# Substitutions in a nanobody against a RelE/ParE family toxin

The target is a bacterial type II toxin-antitoxin system toxin of the RelE/ParE family.

Target sequence: MPLYTYVASYRGSTCAVQGSYSNYKGFAPQALAQIPDGALPGLTPAIRKDLAKAWGEWEQVPELSRVWRISFKVGDHEMIVYAVETRS

Starting nanobody sequence: DVQLVESGGGLVQPGGSLRLSCAASGRTISTYFMGWFRQAPGKEREFIGAISPTGIVTYYALSEKGRFTISRDNSKNTLYLQMNSLRPEDTAVYYCAALKEGQFPLGDADYWGQGTLVTVSS

Predicted complex (target, then binder):
């Protein structure tokens, strides 16, 4: 299975996690669960539970190969996740 | 069983706004991800967006960013869709739905409303 790197940004904080999945949509729930507590301040257990079930439309980033992006509105803030296929 | 009833549809001029409501009865919808869909004549049903049980997380289809806002009031067992800057291509029957876990935007849901017609015409 390909190796994916996920870069998540929320409320000015950024973290990255990696995992091997069948495709780039492996962020929720599997890669999301790997984000350490406190890595994204304000990402409460309630929000994590909601995000674990929220699979949406990923956009392939224009002009980049093997890079996708998704965003969620979380309260008054946006959470943005990039997925990069780091190894096929 | 859950019954979902949409309301607030009607005729509106281009550039106008409408707020749709989706009232649930039978039991609470507070544990569901809720979604809005629409179907224009002769087209497939289209996903608009979804909102988490707490109402804190929302997701919108890429095509609908910026003009539509989904909210919910769990104390009233009601889902809302605020539509601004309406265009003729927004003319459709609008549906609310109680989504199966992990199934959006695929459109698979445990319960569907009967729909409310929105017509945007000059």
């Amino acid at each position: 299975m390909p190796l994916y790197t996920y870069v998540a940004s929320y409320r000015g904080s950024t973290c990255a996690v990696q995992g091997s999945y069948s495709n780039y949509k492996g962020f929720a729930p599997q890669a999301l669960a790997q984000i350490p507590d406190g890595a994204l301040p304000g990402l409460t257990p309630a929000i994590r539970k909601d995000l674990a079930k929220a699979w949406g439309e990923w956009e392939q980033v224009p002009e980049l190969s093997r890079v996708w992006r998704i965003s969620f509105k979380v309260g008054d803030h946006e959470m943005i996740v990039y997925a990069v296929e780091t190894r096929s | 069983d859950v019954q979902l009833v949409e309301s607030g549809g009607g005729l509106v001029q281009p550039g106008g706004s409408l707020r749709l409501s989706c009232a649930a009865s039978g039991r609470t919808i507070s544990t569901y991800f809720m979604g809005w869909f629409r179907q224009a004549p002769g087209k497939e049903r289209e996903f608009i967006g979804a909102i988490s049980p707490t109402g804190i997380v929302t997701y919108y289809a890429l095509s609908e960013k910026g003009r539509f806002t989904i909210s919910r009031d769990n104390s009233k067992n009601t889902l809302y869709l605020q539509m601004n800057s309406l265009r003729p291509e927004d003319t459709a029957v609008y549906y609310c739905a109680a989504l199966k876990e992990g199934q959006f935007p695929l459109g698979d849901a445990d319960y569907w409303g009967q729909g409310t017609l929105v017509t945007v015409s000059s």

All structures and effects on binding described here are computed predictions, presumably reasonable guesses but not measurements.

## Trial 1: Thr54His

The binder's Thr54, in CDR2, hydrogen-bonds to target Asp50. Where Thr54His is made, predicted affinity drops sharply. The variant cannot be placed reliably on the target, perhaps because the bulkier imidazole cannot reproduce the hydroxyl's short hydrogen bond. The starting sequence remains the working design, the base for the next substitution.

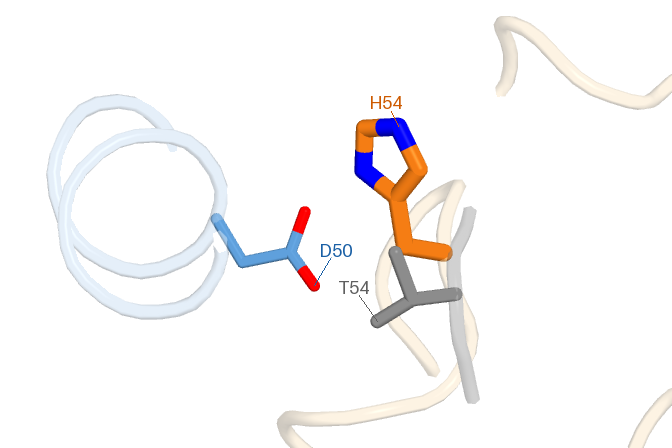
Thr54His beside target Asp50, with the old side chain in gray, the new one in orange and the target in blue. The close-ups each come from a single predicted structure, whose polar contacts are dashed; the text follows the consensus of the predictions, so the two can differ.

## Trial 2: Ser52Asn

Binder Ser52, also in CDR2, rests against target Asp50 and hydrogen-bonds to it. The Ser52Asn variant is predicted to be a much weaker binder than the working design. No dependable complex emerges, and the substitution is dropped. The amide may sit poorly here: one polar side chain does not automatically stand in for another.

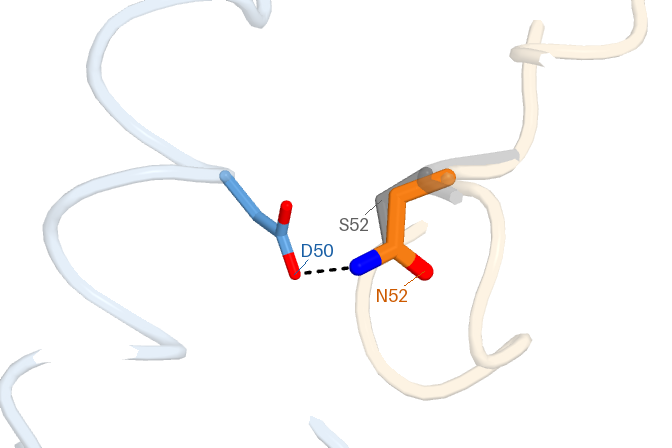
Ser52Asn beside target Asp50.

## Trial 3: Ile56Asn/Thr58Ile

In CDR2, Ile56 touches target Ile47 and shares a backbone hydrogen bond with target Gly75, while the backbone of Thr58 pairs with that of target Lys73. What Ile56Asn/Thr58Ile produces is tighter predicted binding.

Asn56 keeps both old interactions, and Ile58 keeps its backbone bond while also lying against Lys73. Nonpolar contact with the lysine's hydrocarbon stem may help, though neither substitution is tested alone. Both enter the working design.

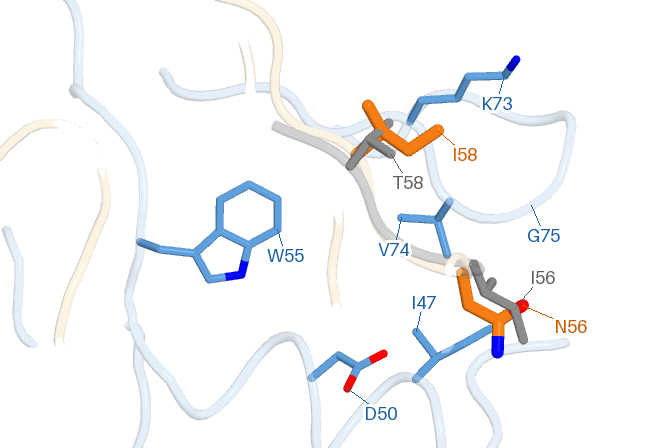
Ile56Asn/Thr58Ile with target Ile47, Asp50, Lys73 and Gly75.

## Trial 4: Phe33Tyr

Phe33, in CDR1, leans on target Lys53. Phe33Tyr in the binder is predicted to leave binding about as it is. Tyrosine adds a hydrogen bond to the target's Asp50 backbone and contacts with its Ala54 and Trp55, and binder Val57 reaches target Val74. The cost of stripping water from the hydroxyl may cancel these gains. The working design keeps Phe33.

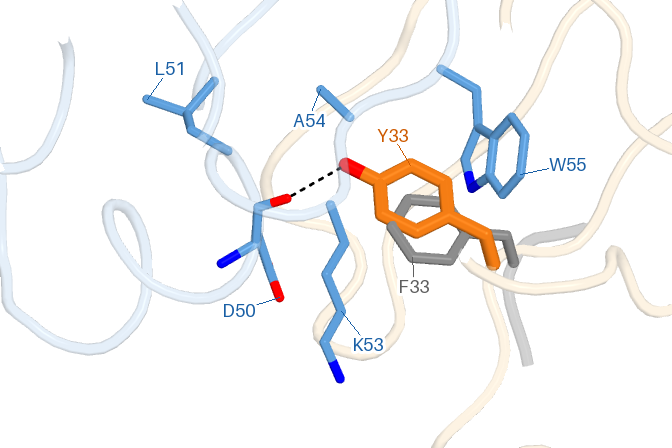
Phe33Tyr with target Asp50, Lys53, Ala54 and Trp55.

## Trial 5: Phe33Tyr/Gln103Asn/Pro105Glu

Binder Phe33 contacts target Lys53, while in CDR3 Gln103 meets target Trp55 and Pro105 meets target Glu57. For Phe33Tyr/Gln103Asn/Pro105Glu, the computed verdict on binding is strongly unfavorable.

No reliable binding mode is found, and the set is discarded. Since Phe33Tyr alone is neutral, suspicion falls on the CDR3 pair. Glu105, for instance, would remove proline's rigidity and bring a negative charge near the target's Glu57.

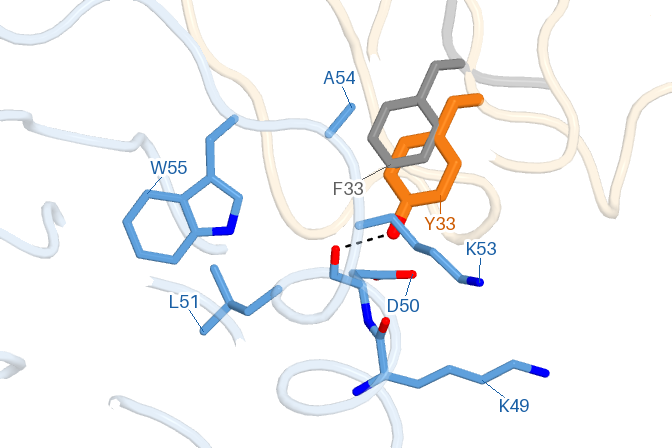
Phe33Tyr, one of this trial's substitutions, with target Asp50, Lys53, Ala54 and Trp55.

## Trial 6: Phe33Tyr/Asn56Gly/Gln103Arg

The binder's Phe33, Asn56 and Gln103 touch target Lys53, Ile47 and Trp55, respectively. Where Phe33Tyr/Asn56Gly/Gln103Arg is made, modelled affinity slips.

Tyr33 again bonds to the target's Asp50 backbone, and Arg103 still meets Trp55. Gly56 keeps the backbone bond to target Gly75 but loses Ile47. That loss and a floppier loop are plausible causes, although the arginine could also contribute. The working design is unchanged.

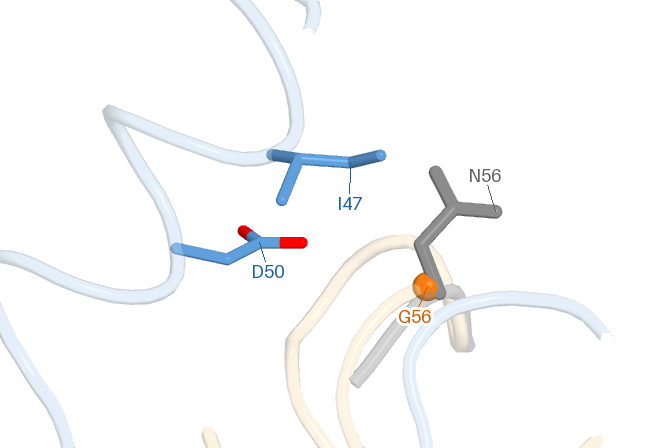
Asn56Gly with target Ile47 and Asp50.

## Trial 7: Lys100Glu

Lys100, in the binder's CDR3, has no lasting contact with the target. The Lys100Glu variant is predicted to be a weaker binder than the working design. Glu100 makes no lasting contact either, so the contacts do not explain the result. The charge reversal is not adopted in this trial.

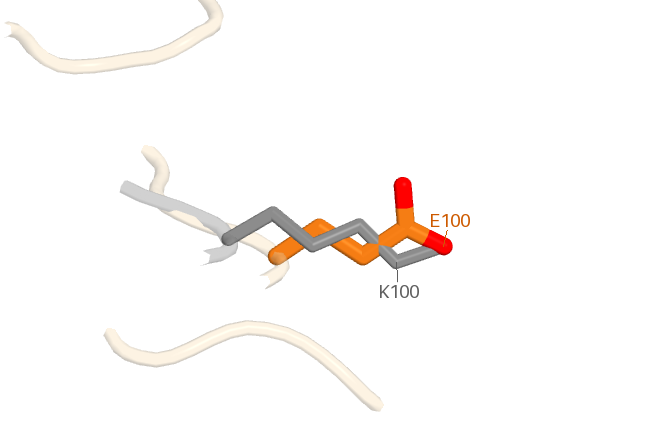
Lys100Glu, with no target residue close enough to be drawn.

## Trial 8: Ser52Lys/Asn56Tyr

Binder Ser52 hydrogen-bonds to target Asp50, and binder Asn56 engages target Ile47 and Gly75. What Ser52Lys/Asn56Tyr produces is far weaker predicted binding.

The variant finds no convincing placement and is set aside. A lysine near an aspartate looks attractive on paper, but its charge may be too buried here, or the tyrosine may crowd the loop.

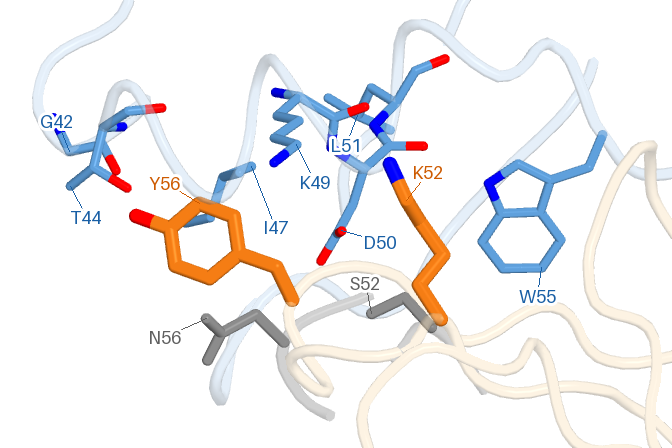
Ser52Lys/Asn56Tyr laid onto the earlier design's pose, with target Ile47, Lys49, Asp50 and Trp55.

## Trial 9: Ser52Phe/Lys100Glu/Leu106His

Binder Ser52 bonds to target Asp50, whereas Lys100 and Leu106 in CDR3 have no regular partner on the target. Ser52Phe/Lys100Glu/Leu106His in the binder is predicted to strengthen binding.

Phe52 gives up the hydrogen bond and lies against target Asp50, Ala54 and Phe72. The backbones of binder Thr54 and Gly55 now bond to Asp50, and Thr54 also reaches target Lys49. Glu100 only grazes target Lys53, and His106 makes no persistent contact.

The likeliest reading is that the ring fills a nonpolar space while the loop's backbone satisfies the aspartate. Lys100Glu alone is unfavorable, which fits this view, but Phe52 is not tested alone. All three join the working design.

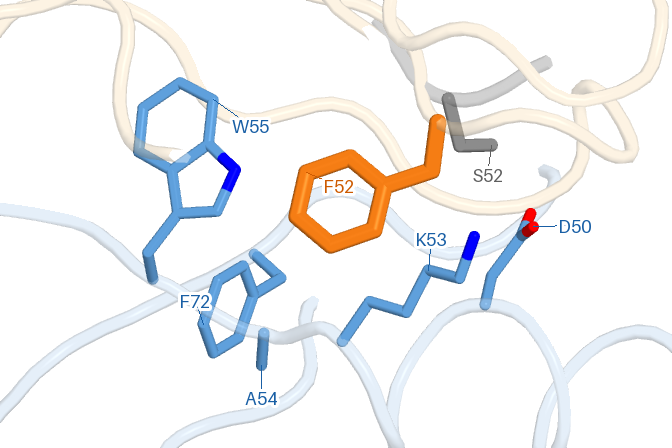
Ser52Phe with target Asp50, Lys53, Ala54, Trp55 and Phe72.

## Trial 10: Asn56Ile/Ile58Asp/Gln103Phe

Binder Asn56 touches target Ile47 and bonds through its backbone to target Asp50 and Gly75. Binder Ile58 lies along target Lys73, and Gln103 against target Trp55. For Asn56Ile/Ile58Asp/Gln103Phe, the predicted verdict is strongly unfavorable.

Asp58 keeps the Lys73 contacts, and Phe103 touches target Trp55 and Gly56. However, binder positions 55 and 56 lose their backbone bonds to Asp50, Thr54 leaves target Lys49, and binder Phe33 loses its contact with Trp55. A loosened hold on the aspartate may outweigh the added CDR3 contact. None of the three is kept.

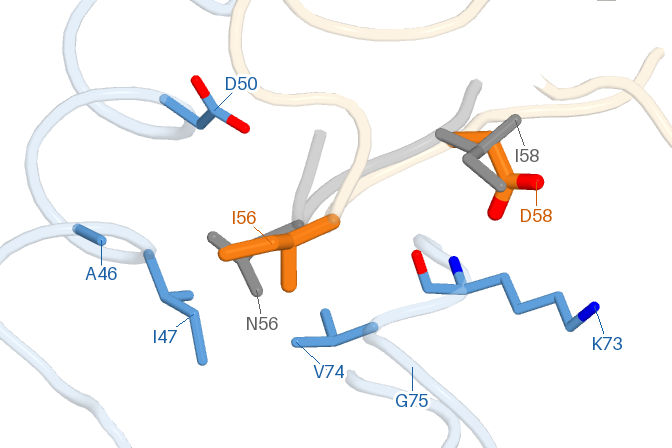
Asn56Ile/Ile58Asp with target Ile47, Asp50, Lys73 and Gly75.

## Trial 11: Phe33Tyr/Gln103Leu

In the working design, Phe33 touches target Lys53 and Trp55, and Gln103 also touches Trp55. Where Phe33Tyr/Gln103Leu is made, predicted affinity falls.

Tyr33 hydrogen-bonds to the target backbone at Asp50, Lys53 and Ala54. Leu103 contacts target Ala54, Trp55 and Gly56 and pairs its backbone with that of Trp55, while binder Glu101 gains a salt bridge to Lys53. Yet binder Gly55 loses its bond to Asp50, and Tyr33 no longer touches Trp55. The new contacts may come at the expense of more valuable ones, and the pair is not retained.

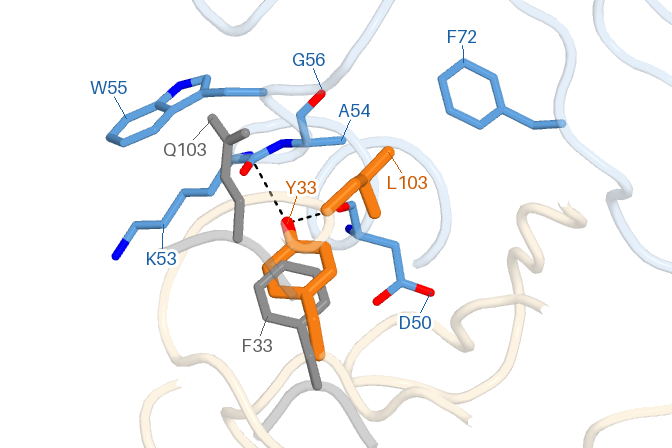
Phe33Tyr/Gln103Leu with target Asp50, Lys53, Ala54, Trp55 and Gly56.

## Trial 12: Gly55Tyr

Gly55, in the binder's CDR2, offers a backbone hydrogen bond to target Asp50. The Gly55Tyr variant is computed to be a far weaker binder than the working design. It yields no trustworthy complex, so glycine stays. The turn may require backbone angles that favor glycine, or simply lack room for a ring.

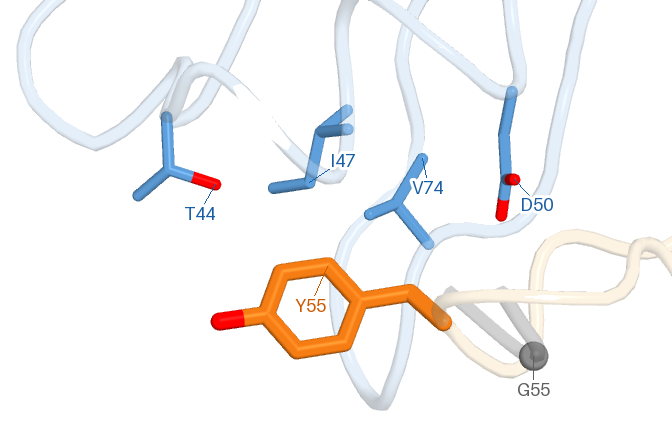
Gly55Tyr with target Thr44, Ile47, Asp50 and Val74.

## Trial 13: Val57Phe/Tyr59Lys

In CDR2, Val57 nestles among target Asp50, Leu51 and Phe72, with a backbone bond to Asp50. Binder Tyr59 covers target Gly56, Ile70 and Phe72 and bonds to the target's Glu57 backbone. Val57Phe/Tyr59Lys in the binder is predicted to weaken binding greatly.

No credible placement results, and both are dropped. Phenylalanine may overfill the valine's niche, while lysine would put a charge on a largely nonpolar patch. Either could account for the loss.

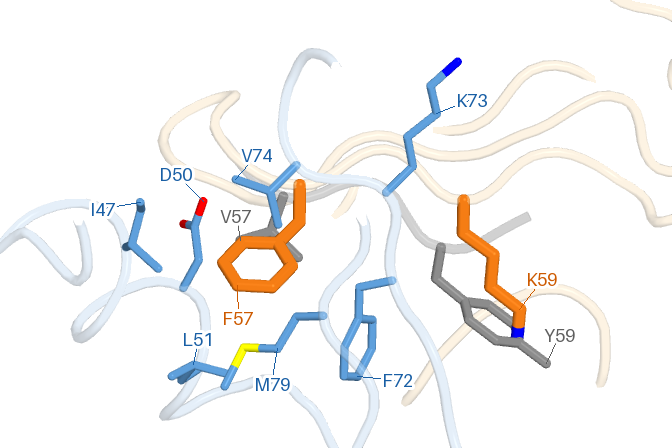
Val57Phe/Tyr59Lys with target Asp50, Leu51, Phe72 and Val74.

## Trial 14: Phe33Met

Binder Phe33 sits against target Lys53 and Trp55. For Phe33Met, the modelled verdict on binding is favorable.

Met33 touches only Trp55, but binder Phe52 now reaches Lys53, and the backbone of binder Glu100 bonds to that same lysine. A slimmer, flexible side chain probably lets its neighbors settle closer to the target. Met33 passes into the working design.

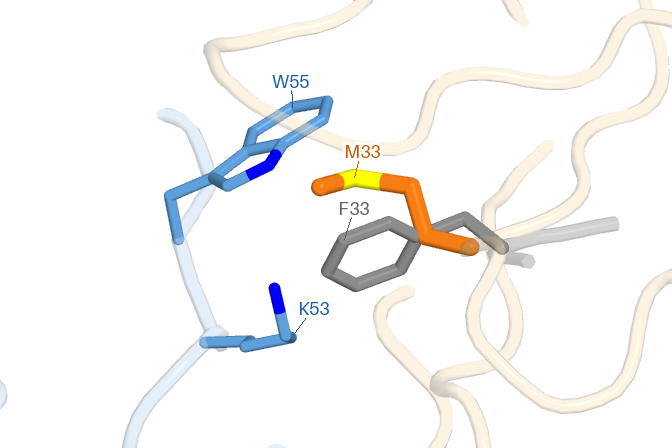
Phe33Met with target Lys53 and Trp55.

## Trial 15: Phe52Glu/Asn56Val

Binder Phe52 contacts target Asp50, Lys53, Ala54 and Trp55, while binder Asn56 engages target Ile47, Asp50 and Gly75. What Phe52Glu/Asn56Val produces is much weaker predicted binding.

The variant has no dependable bound arrangement and is not kept. Replacing the ring with a carboxylate beside Asp50 probably costs packing and adds repulsion, though the valine may share the blame.

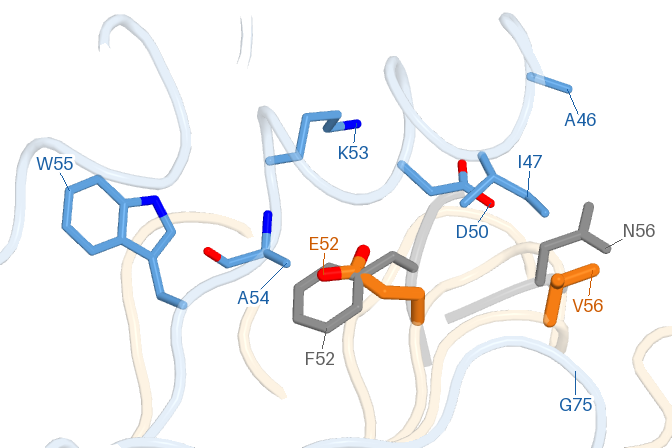
Phe52Glu/Asn56Val with target Ile47, Asp50, Lys53, Trp55 and Gly75.

## Trial 16: Met33Val

Binder Met33 touches only target Trp55. Met33Val in the binder is predicted to strengthen binding. Valine keeps Trp55 and restores this position's contact with target Lys53. Its compact, branched side chain may fit the space with less flexibility to lose than methionine. Val33 is carried forward.

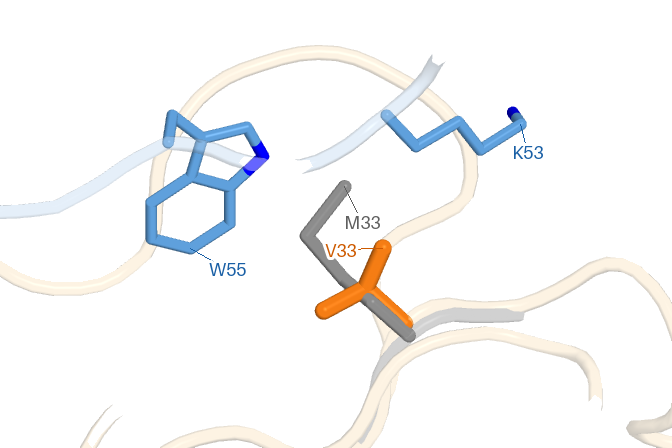
Met33Val with target Lys53 and Trp55.

## The final design: Phe33Val/Ser52Phe/Ile56Asn/Thr58Ile/Lys100Glu/Leu106His

The design from trial 16 is the best overall. It is predicted to bind far better than the starting nanobody, and its interface is modelled with confidence.

Final sequence: DVQLVESGGGLVQPGGSLRLSCAASGRTISTYVMGWFRQAPGKEREFIGAIFPTGNVIYYALSEKGRFTISRDNSKNTLYLQMNSLRPEDTAVYYCAALEEGQFPHGDADYWGQGTLVTVSS

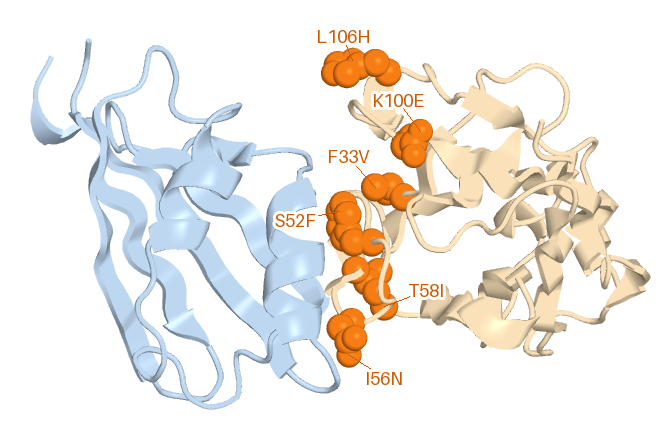
The whole final complex, with the target in pale blue, the binder in pale orange and side chains that differ from the start as orange spheres.

## What this target wants from a binder

The predictions favor a CDR2 that wraps target Asp50 in backbone hydrogen bonds from binder positions 54 to 57, with threonine's hydroxyl at 54 and glycine at 55. Binder Asn56 and Ile58, favored as a pair, add backbone pairing with target Gly75 and Lys73.

Around these bonds, they favor nonpolar packing: phenylalanine at binder position 52, valine at 57 and tyrosine at 59, all touching target Phe72. With Phe52 present, position 33 does best with a compact hydrophobic residue, valine ahead of methionine and methionine ahead of phenylalanine. In CDR3, Glu100 and Glu101 engage target Lys53, and residues 102 to 105 gather around target Trp55. Neither Glu100 nor His106 is shown to help alone.

The predictions argue against histidine at binder position 54, tyrosine at 55 and asparagine at 52. Combined substitutions also cast doubt on charges at 52, 59 and 105 and on extra bulk at 57. Be wary of adding contacts elsewhere if they cost the loop its backbone bonds to target Asp50.